# Tuning a minibinder against a TerB family protein

The target is a TerB family tellurite resistance protein from Cytophagales, or possibly one domain of it, and the binder is a 79-residue minibinder. Every structure and binding effect described here is a prediction, not a measurement.

Target sequence: MKNNPNFNTGLLFITYLLMSSDQEISENELDYLDSVRLDAGINEEEFRAFYNSAFGKSERELYQIGMDAINQCSDTEKVQIFVKLYGMALADEVLRVKEVRFILYATRMADVSMERVIEMANEVGIAVS

Starting binder: MTLAEFRRSSKSSEEFARRTGVPLEVVMFLRGILGRRLPDVELSEAGLRELYLLLMTRPDNFEISVEQLREMLERFRNQ

A model of the two together, with the target as the first chain:
Amino acid sequence: MKNNPNFNTGLLFITYLLMSSDQEISENELDYLDSVRLDAGINEEEFRAFYNSAFGKSERELYQIGMDAINQCSDTEKVQIFVKLYGMALADEVLRVKEVRFILYATRMADVSMERVIEMANEVGIAVS
Amino acid sequence: MTLAEFRRSSKSSEEFARRTGVPLEVVMFLRGILGRRLPDVELSEAGLRELYLLLMTRPDNFEISVEQLREMLERFRNQ
Repeated sequence: MKNNPNFNTGLLFITYLLMSSDQEISENELDYLDSVRLDAGINEEEFRAFYNSAFGKSERELYQIGMDAINQCSDTEKVQIFVKLYGMALADEVLRVKEVRFILYATRMADVSMERVIEMANEVGIAVS
Repeated sequence: MTLAEFRRSSKSSEEFARRTGVPLEVVMFLRGILGRRLPDVELSEAGLRELYLLLMTRPDNFEISVEQLREMLERFRNQ
């Protein structure tokens, strides 16, 4: 069963944007992106097509593509995306200001309930790992 | 109240937002993040305000380790 294309686009482009804005994507960040797509059920062919599309785009272009897709998702799909973005912000031993600011801004722009994001994160156990 | 306890309570987030002036959505977001990494750390109003200020004013490339966060929050607990 395949996800809504808007869900895949929103998740992948916004996650990629956050990683590419670190000036350089680390191997650990690439491994995390791969885990995100695997968890979302996005196969290797879809992932490679996404990466080829996203590579070389400006931050503005990546943001626009990702957020346009997110804003066409259902409320539940939006919450699922932001739970995964939130998991990315907690993936290592540092808190990065740019990532946190971005997630806060994106949450507001997508009109996503942070209360629902926290509730879903607790229900699926992402918050505890 | 520990961050783990705070993370599990939406009512305490509303109270903290009201008392600190930090937007509720920011309190809830920080609660979710910090509650996972620092479950044994007590969150004060001063600590919350300082963390919010850090998030709103530092340069984009600023990073803070989980251990440095612990030290900061523990320092502000006594204020």

The target's site combines a largely hydrophobic patch (Y86, L90, V100, L104, M114) with a short strand running from V94 to R96. Charged residues, including E93, R101 and R108, are also within the binder's reach.

Each round mutates the parent sequence, meaning the best design so far. Mutations are always in the binder.

Round 1. Helical M56 only grazes target R101, while E63, on the binder's strand, forms a salt bridge with target R96. What is the expected effect of M56L + E63F? Result: Binding is expected to diminish greatly. No reliable bound structure emerges, so contacts cannot explain the drop or separate the two mutations. The starting design remains the parent sequence.

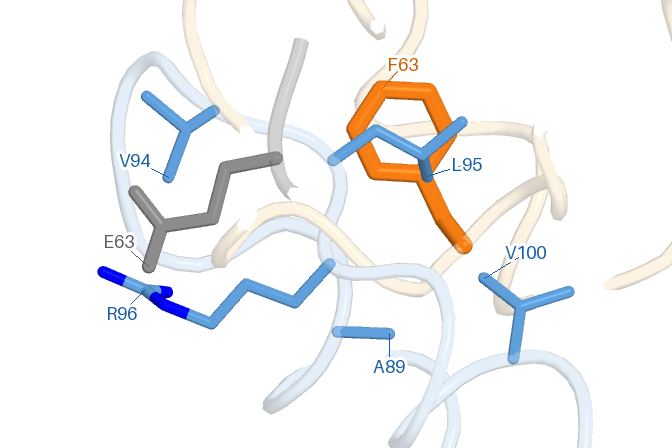
E63F is overlaid on the parent's pose near target V94, L95 and R96, with the old side chain gray, the new one orange and target residues blue. These views use one predicted model apiece and draw its polar contacts as dashes; a bond that most other predictions lack is treated as absent in the text.

Round 2. E63M alone replaces the acid paired with target R96 with a flexible, uncharged side chain. Is that bad news for predicted binding? Result: No, neither good nor bad, and the parent stays. M63 lies against target V94 and R96, and binder D60 gains a backbone hydrogen bond with target K98. These contacts may offset the lost salt bridge.

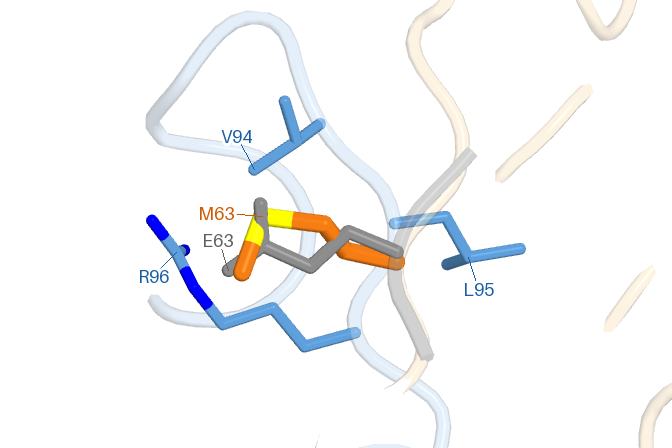
E63M is shown with target V94, L95 and R96.

Round 3. E63K reverses the charge facing target R96. Should we expect it to leave binding intact, or change it? Result: Predicted binding stays intact, and E63 is retained. K63 rests on target V94 and R96 despite the like charge, and binder F29 picks up target L95. The salt bridge appears dispensable, perhaps because a long side chain can still pack along the strand.

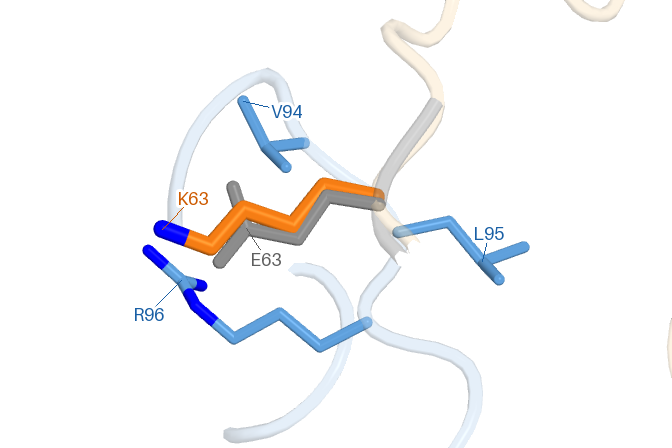
E63K is shown beside target V94, L95 and R96.

Round 4. R58, in a binder loop, hydrogen-bonds to target R101 through its backbone. Does R58E make the modelled association less stable? Result: No, stability is about the same, and the parent is unchanged. E58 makes the same bond, which plausibly explains why the side chain's charge matters little.

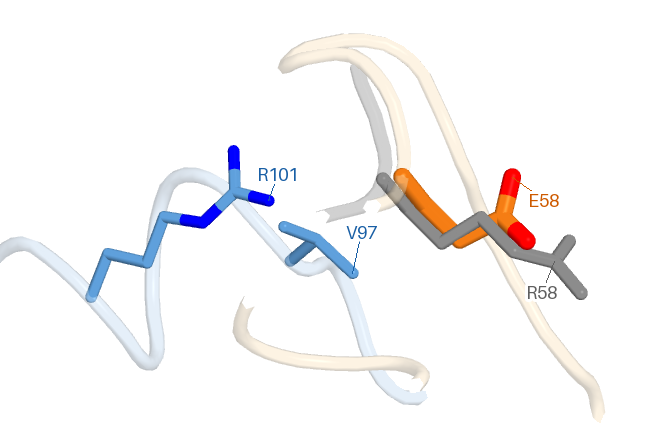
R58E is shown with target V97 and R101.

Round 5. Loop residue D60 touches target K98 and forms a salt bridge with R101, while strand residue S65 brushes target E93 and V94. What should D60G + S65A do to binding? Result: It is expected to weaken sharply, and the pair is dropped. The binder can no longer be placed with confidence. Glycine removes a charge and may loosen the loop, but its effect cannot be separated from that of S65A.

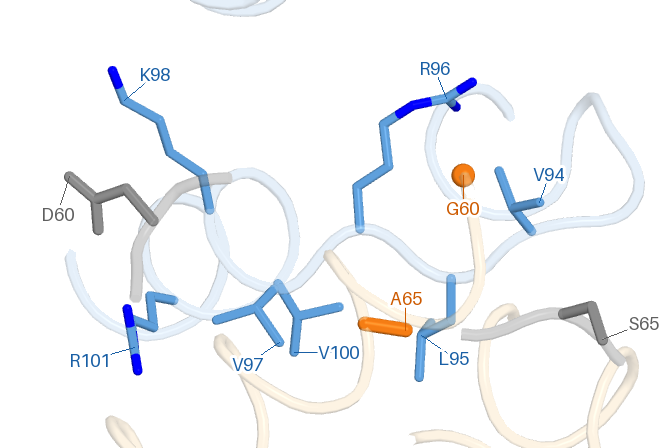
D60G + S65A is overlaid on the parent's pose, with target residues including V94, K98 and R101.

Round 6. R58Q puts a neutral side chain on the loop residue whose backbone bonds to target R101. Is this bad news for the binder? Result: Neither good nor bad is predicted, so R58 stays. The bond persists again. With positive, negative and neutral residues faring alike, this position seems to contribute mainly its backbone.

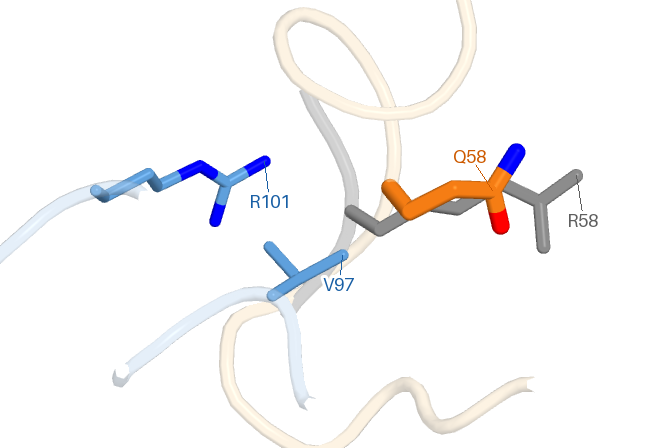
R58Q is shown near target V97 and R101.

Round 7. E25, in the binder's second helix, forms a salt bridge with target R108. Should E25D leave binding intact, or change it? Result: The prediction changes for the better, and E25D enters the parent sequence. Aspartate, one carbon shorter, keeps the bridge and also meets target M114. The shorter acid may let the helix sit more snugly beside the hydrophobic patch.

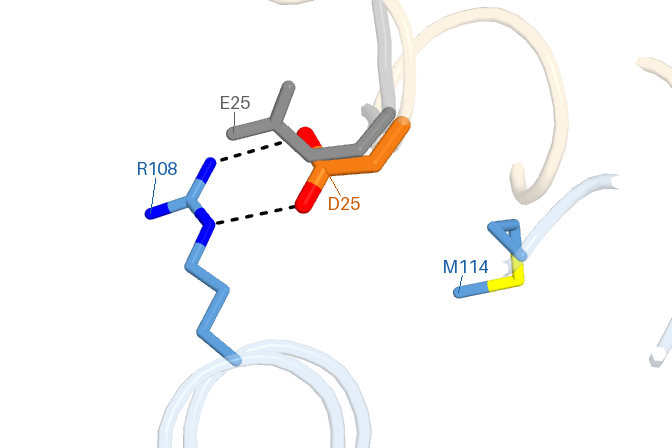
E25D is shown with target R108 and M114.

Round 8. I33, in the second helix, nestles against target Y86 and L90, and its backbone bonds to Y86. E63 touches target V94 and pairs with R96. Does I33V + E63L destabilize the association? Result: Yes, it is predicted to be less stable, and neither mutation is kept. Of those target partners, V33 retains only L90 and L63 only R96. Binder R36 also loses its hydrogen bond to the backbone of target I126. Thinner packing is a likely cause, though either mutation could be responsible.

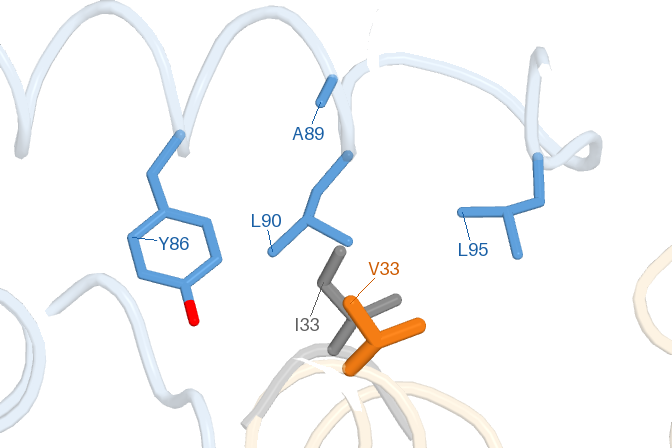
I33V is shown among target Y86, A89, L90 and L95.

Round 9. S65, on the binder's strand, makes only glancing contact with target E93 and V94. What effect is expected from S65D? Result: Essentially none on predicted binding, so S65 stays. D65 is just as peripheral, which may be why an acid is tolerated near target E93.

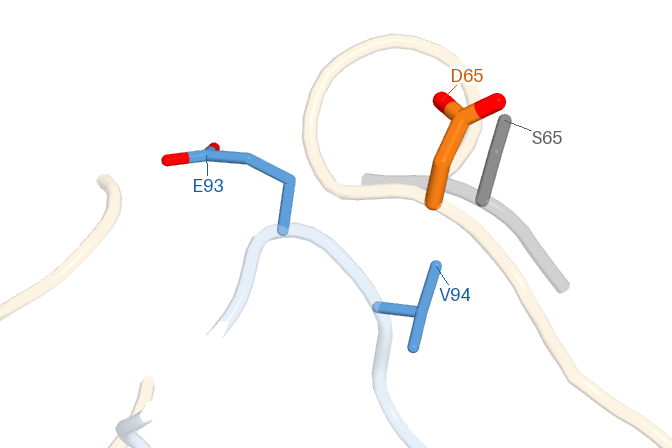
S65D is shown beside target E93 and V94.

Round 10. Loop residue P59 skims target V97 and R101, and L69, in the fourth helix, scarcely reaches target L95 in this parent. Is P59D + L69F bad news? Result: Yes, predicted binding suffers, and the pair is discarded. F69 settles against target L95, but the second helix loses contacts between binder V26, F29 and G32 and target L104, I103 and Y86, respectively. The larger ring or the loss of proline's rigidity might shift the binder.

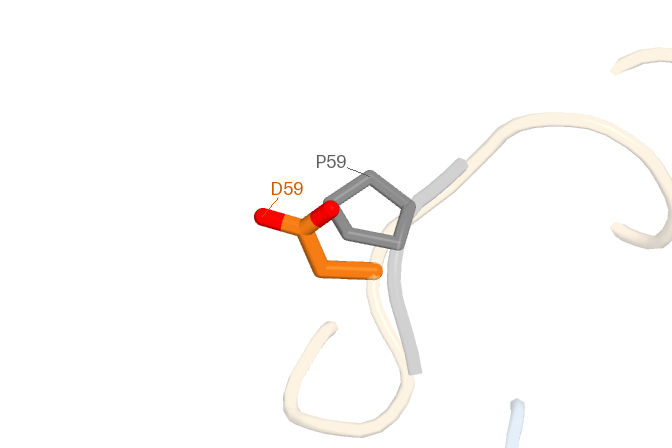
P59D is shown with no target residue close enough to draw.

Round 11. F29 projects from the second helix into target Y86, V100, I103, L104 and M114, whereas S65 lightly touches target E93 and V94. Should we expect F29Q + S65R to preserve binding, or change it? Result: The prediction changes greatly for the worse, and the parent stands. No dependable bound arrangement is found. Polar glutamine is probably a poor substitute for a ring in this hydrophobic patch, although S65R may contribute.

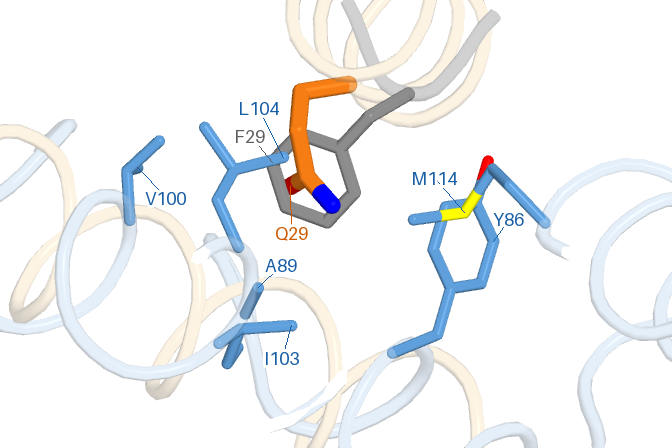
F29Q is overlaid on the parent's pose among target Y86, V100, I103, L104 and M114.

Round 12. F6, in the first helix, just grazes target I118, and L53, in the third, has no lasting target contact. Does F6K + L53I make the association less stable? Result: No, it is predicted to become more stable, and both mutations join the parent sequence. Neither new residue touches the target consistently, so the contacts do not explain the gain or show which mutation supplies it.

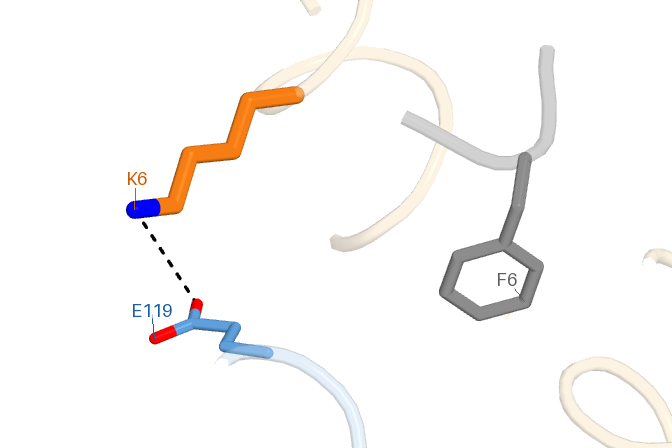
F6K is shown near target E119, with the old binder overlaid on the new pose.

Round 13. L54, in the third helix, sits at the fringe of target V97 and R101. What is the expected effect of L54I? Result: No appreciable change in binding is expected, and L54 stays. Isoleucine makes the same faint contacts, so the different branching probably matters little here.

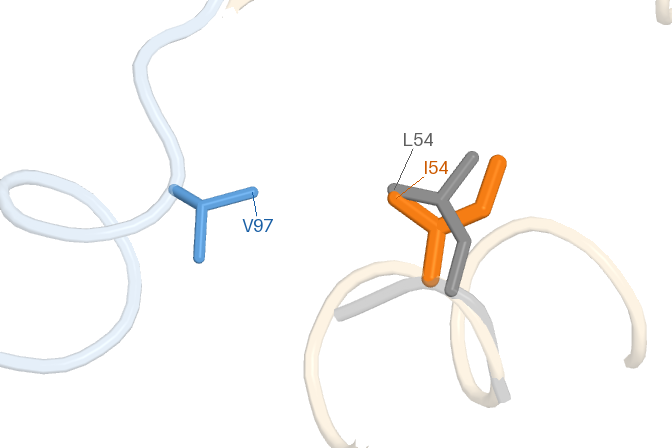
L54I is shown near target V97.

Round 14. S9, in the first helix, has no regular partner on the target. Is S9A bad news for predicted binding? Result: No, nor is it good news, and the parent is unchanged. A9 also stays off the interface, consistent with the neutral outcome.

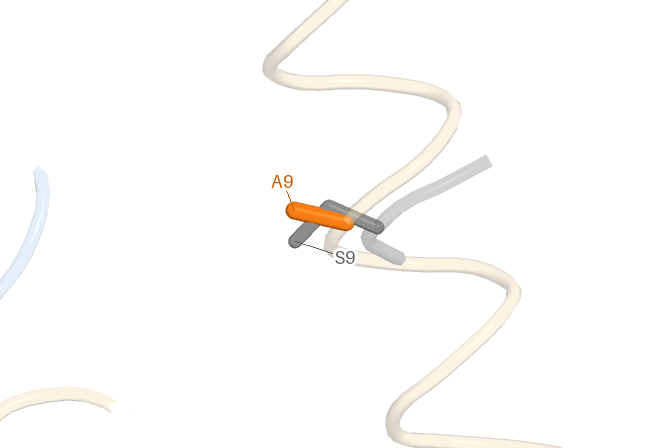
S9A is shown with no target residue near enough to include.

Round 15. R37, in the second helix, forms a salt bridge with target E93, hydrogen-bonds to the backbones of target L90 and D92, and leans on L90 and V128. Should R37A leave binding intact, or change it? Result: Predicted binding changes for the better, and R37A is carried forward. A37 touches only target L90, but other contacts rearrange. Binder I33 gains target A89 while losing its backbone bond to Y86. Binder R36 trades a bond to the backbone of target I126 for one to that of Y86, and binder L69 closes on target L95. Removing a bulky side chain that is costly to pull out of water may let its neighbours fit better.

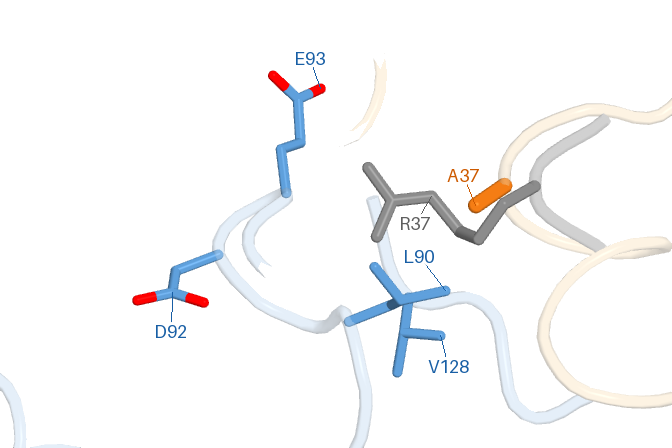
R37A is shown with target L90, D92, E93 and V128.

Round 16. V66, in the fourth helix, rests against target E93 and shares a backbone hydrogen bond with it. Does V66N make the association less stable? Result: Yes, predicted stability falls, so V66 stays. N66 keeps both contacts, but the second helix's contacts shift. Binder I33 loses target A89, A37 loses target L90, and R36 loses its bond to the backbone of target Y86. In exchange, binder M28 and R36 reach target M114 and L90, respectively, and I33 regains its backbone bond to Y86. Valine may therefore help seat the binder as a whole.

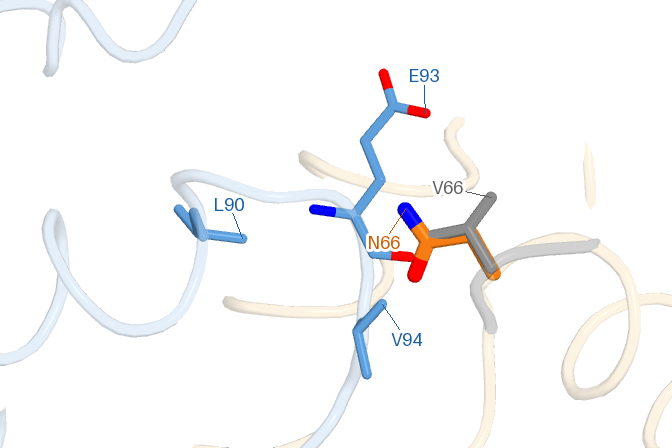
V66N is shown with target L90, E93 and V94.

The best design overall carries F6K + E25D + R37A + L53I. It is predicted to bind far better than the starting design, and its interface is modelled with confidence.

Final binder: MTLAEKRRSSKSSEEFARRTGVPLDVVMFLRGILGRALPDVELSEAGLRELYILLMTRPDNFEISVEQLREMLERFRNQ

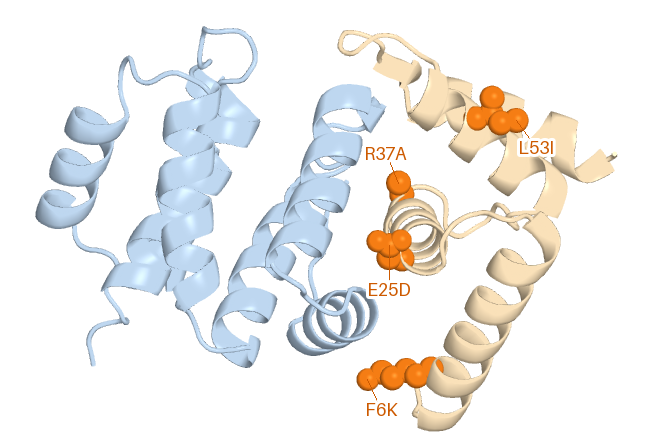
The whole final complex shows the target in pale blue and the binder in pale orange, with side chains that differ from the start as orange spheres.

What does this target want from a binder? The predictions favor a helix that lays hydrophobic side chains on its patch: an aromatic ring at binder position 29, flanked by V26 and I33. Along that helix they favor a short acid at 25, facing target R108, and alanine over arginine at 37, beside target L90. Binder R36 adds hydrogen bonds to target Y86 and A89.

The other half of the modelled interface relies on backbone pairing between binder F62, I64 and V66 and target V97, L95 and E93, supported by binder D60's salt bridge with target R101. Valine is favored over asparagine at 66. Charge seems less important at binder positions 58 and 63, and 65 accepts aspartate.

The predictions disfavor variants that make position 29 polar, put glycine at 60, shrink 33, place phenylalanine at 63 or 69, or replace P59. Each of those mutations comes paired with another, so they are cautions and not isolated causes.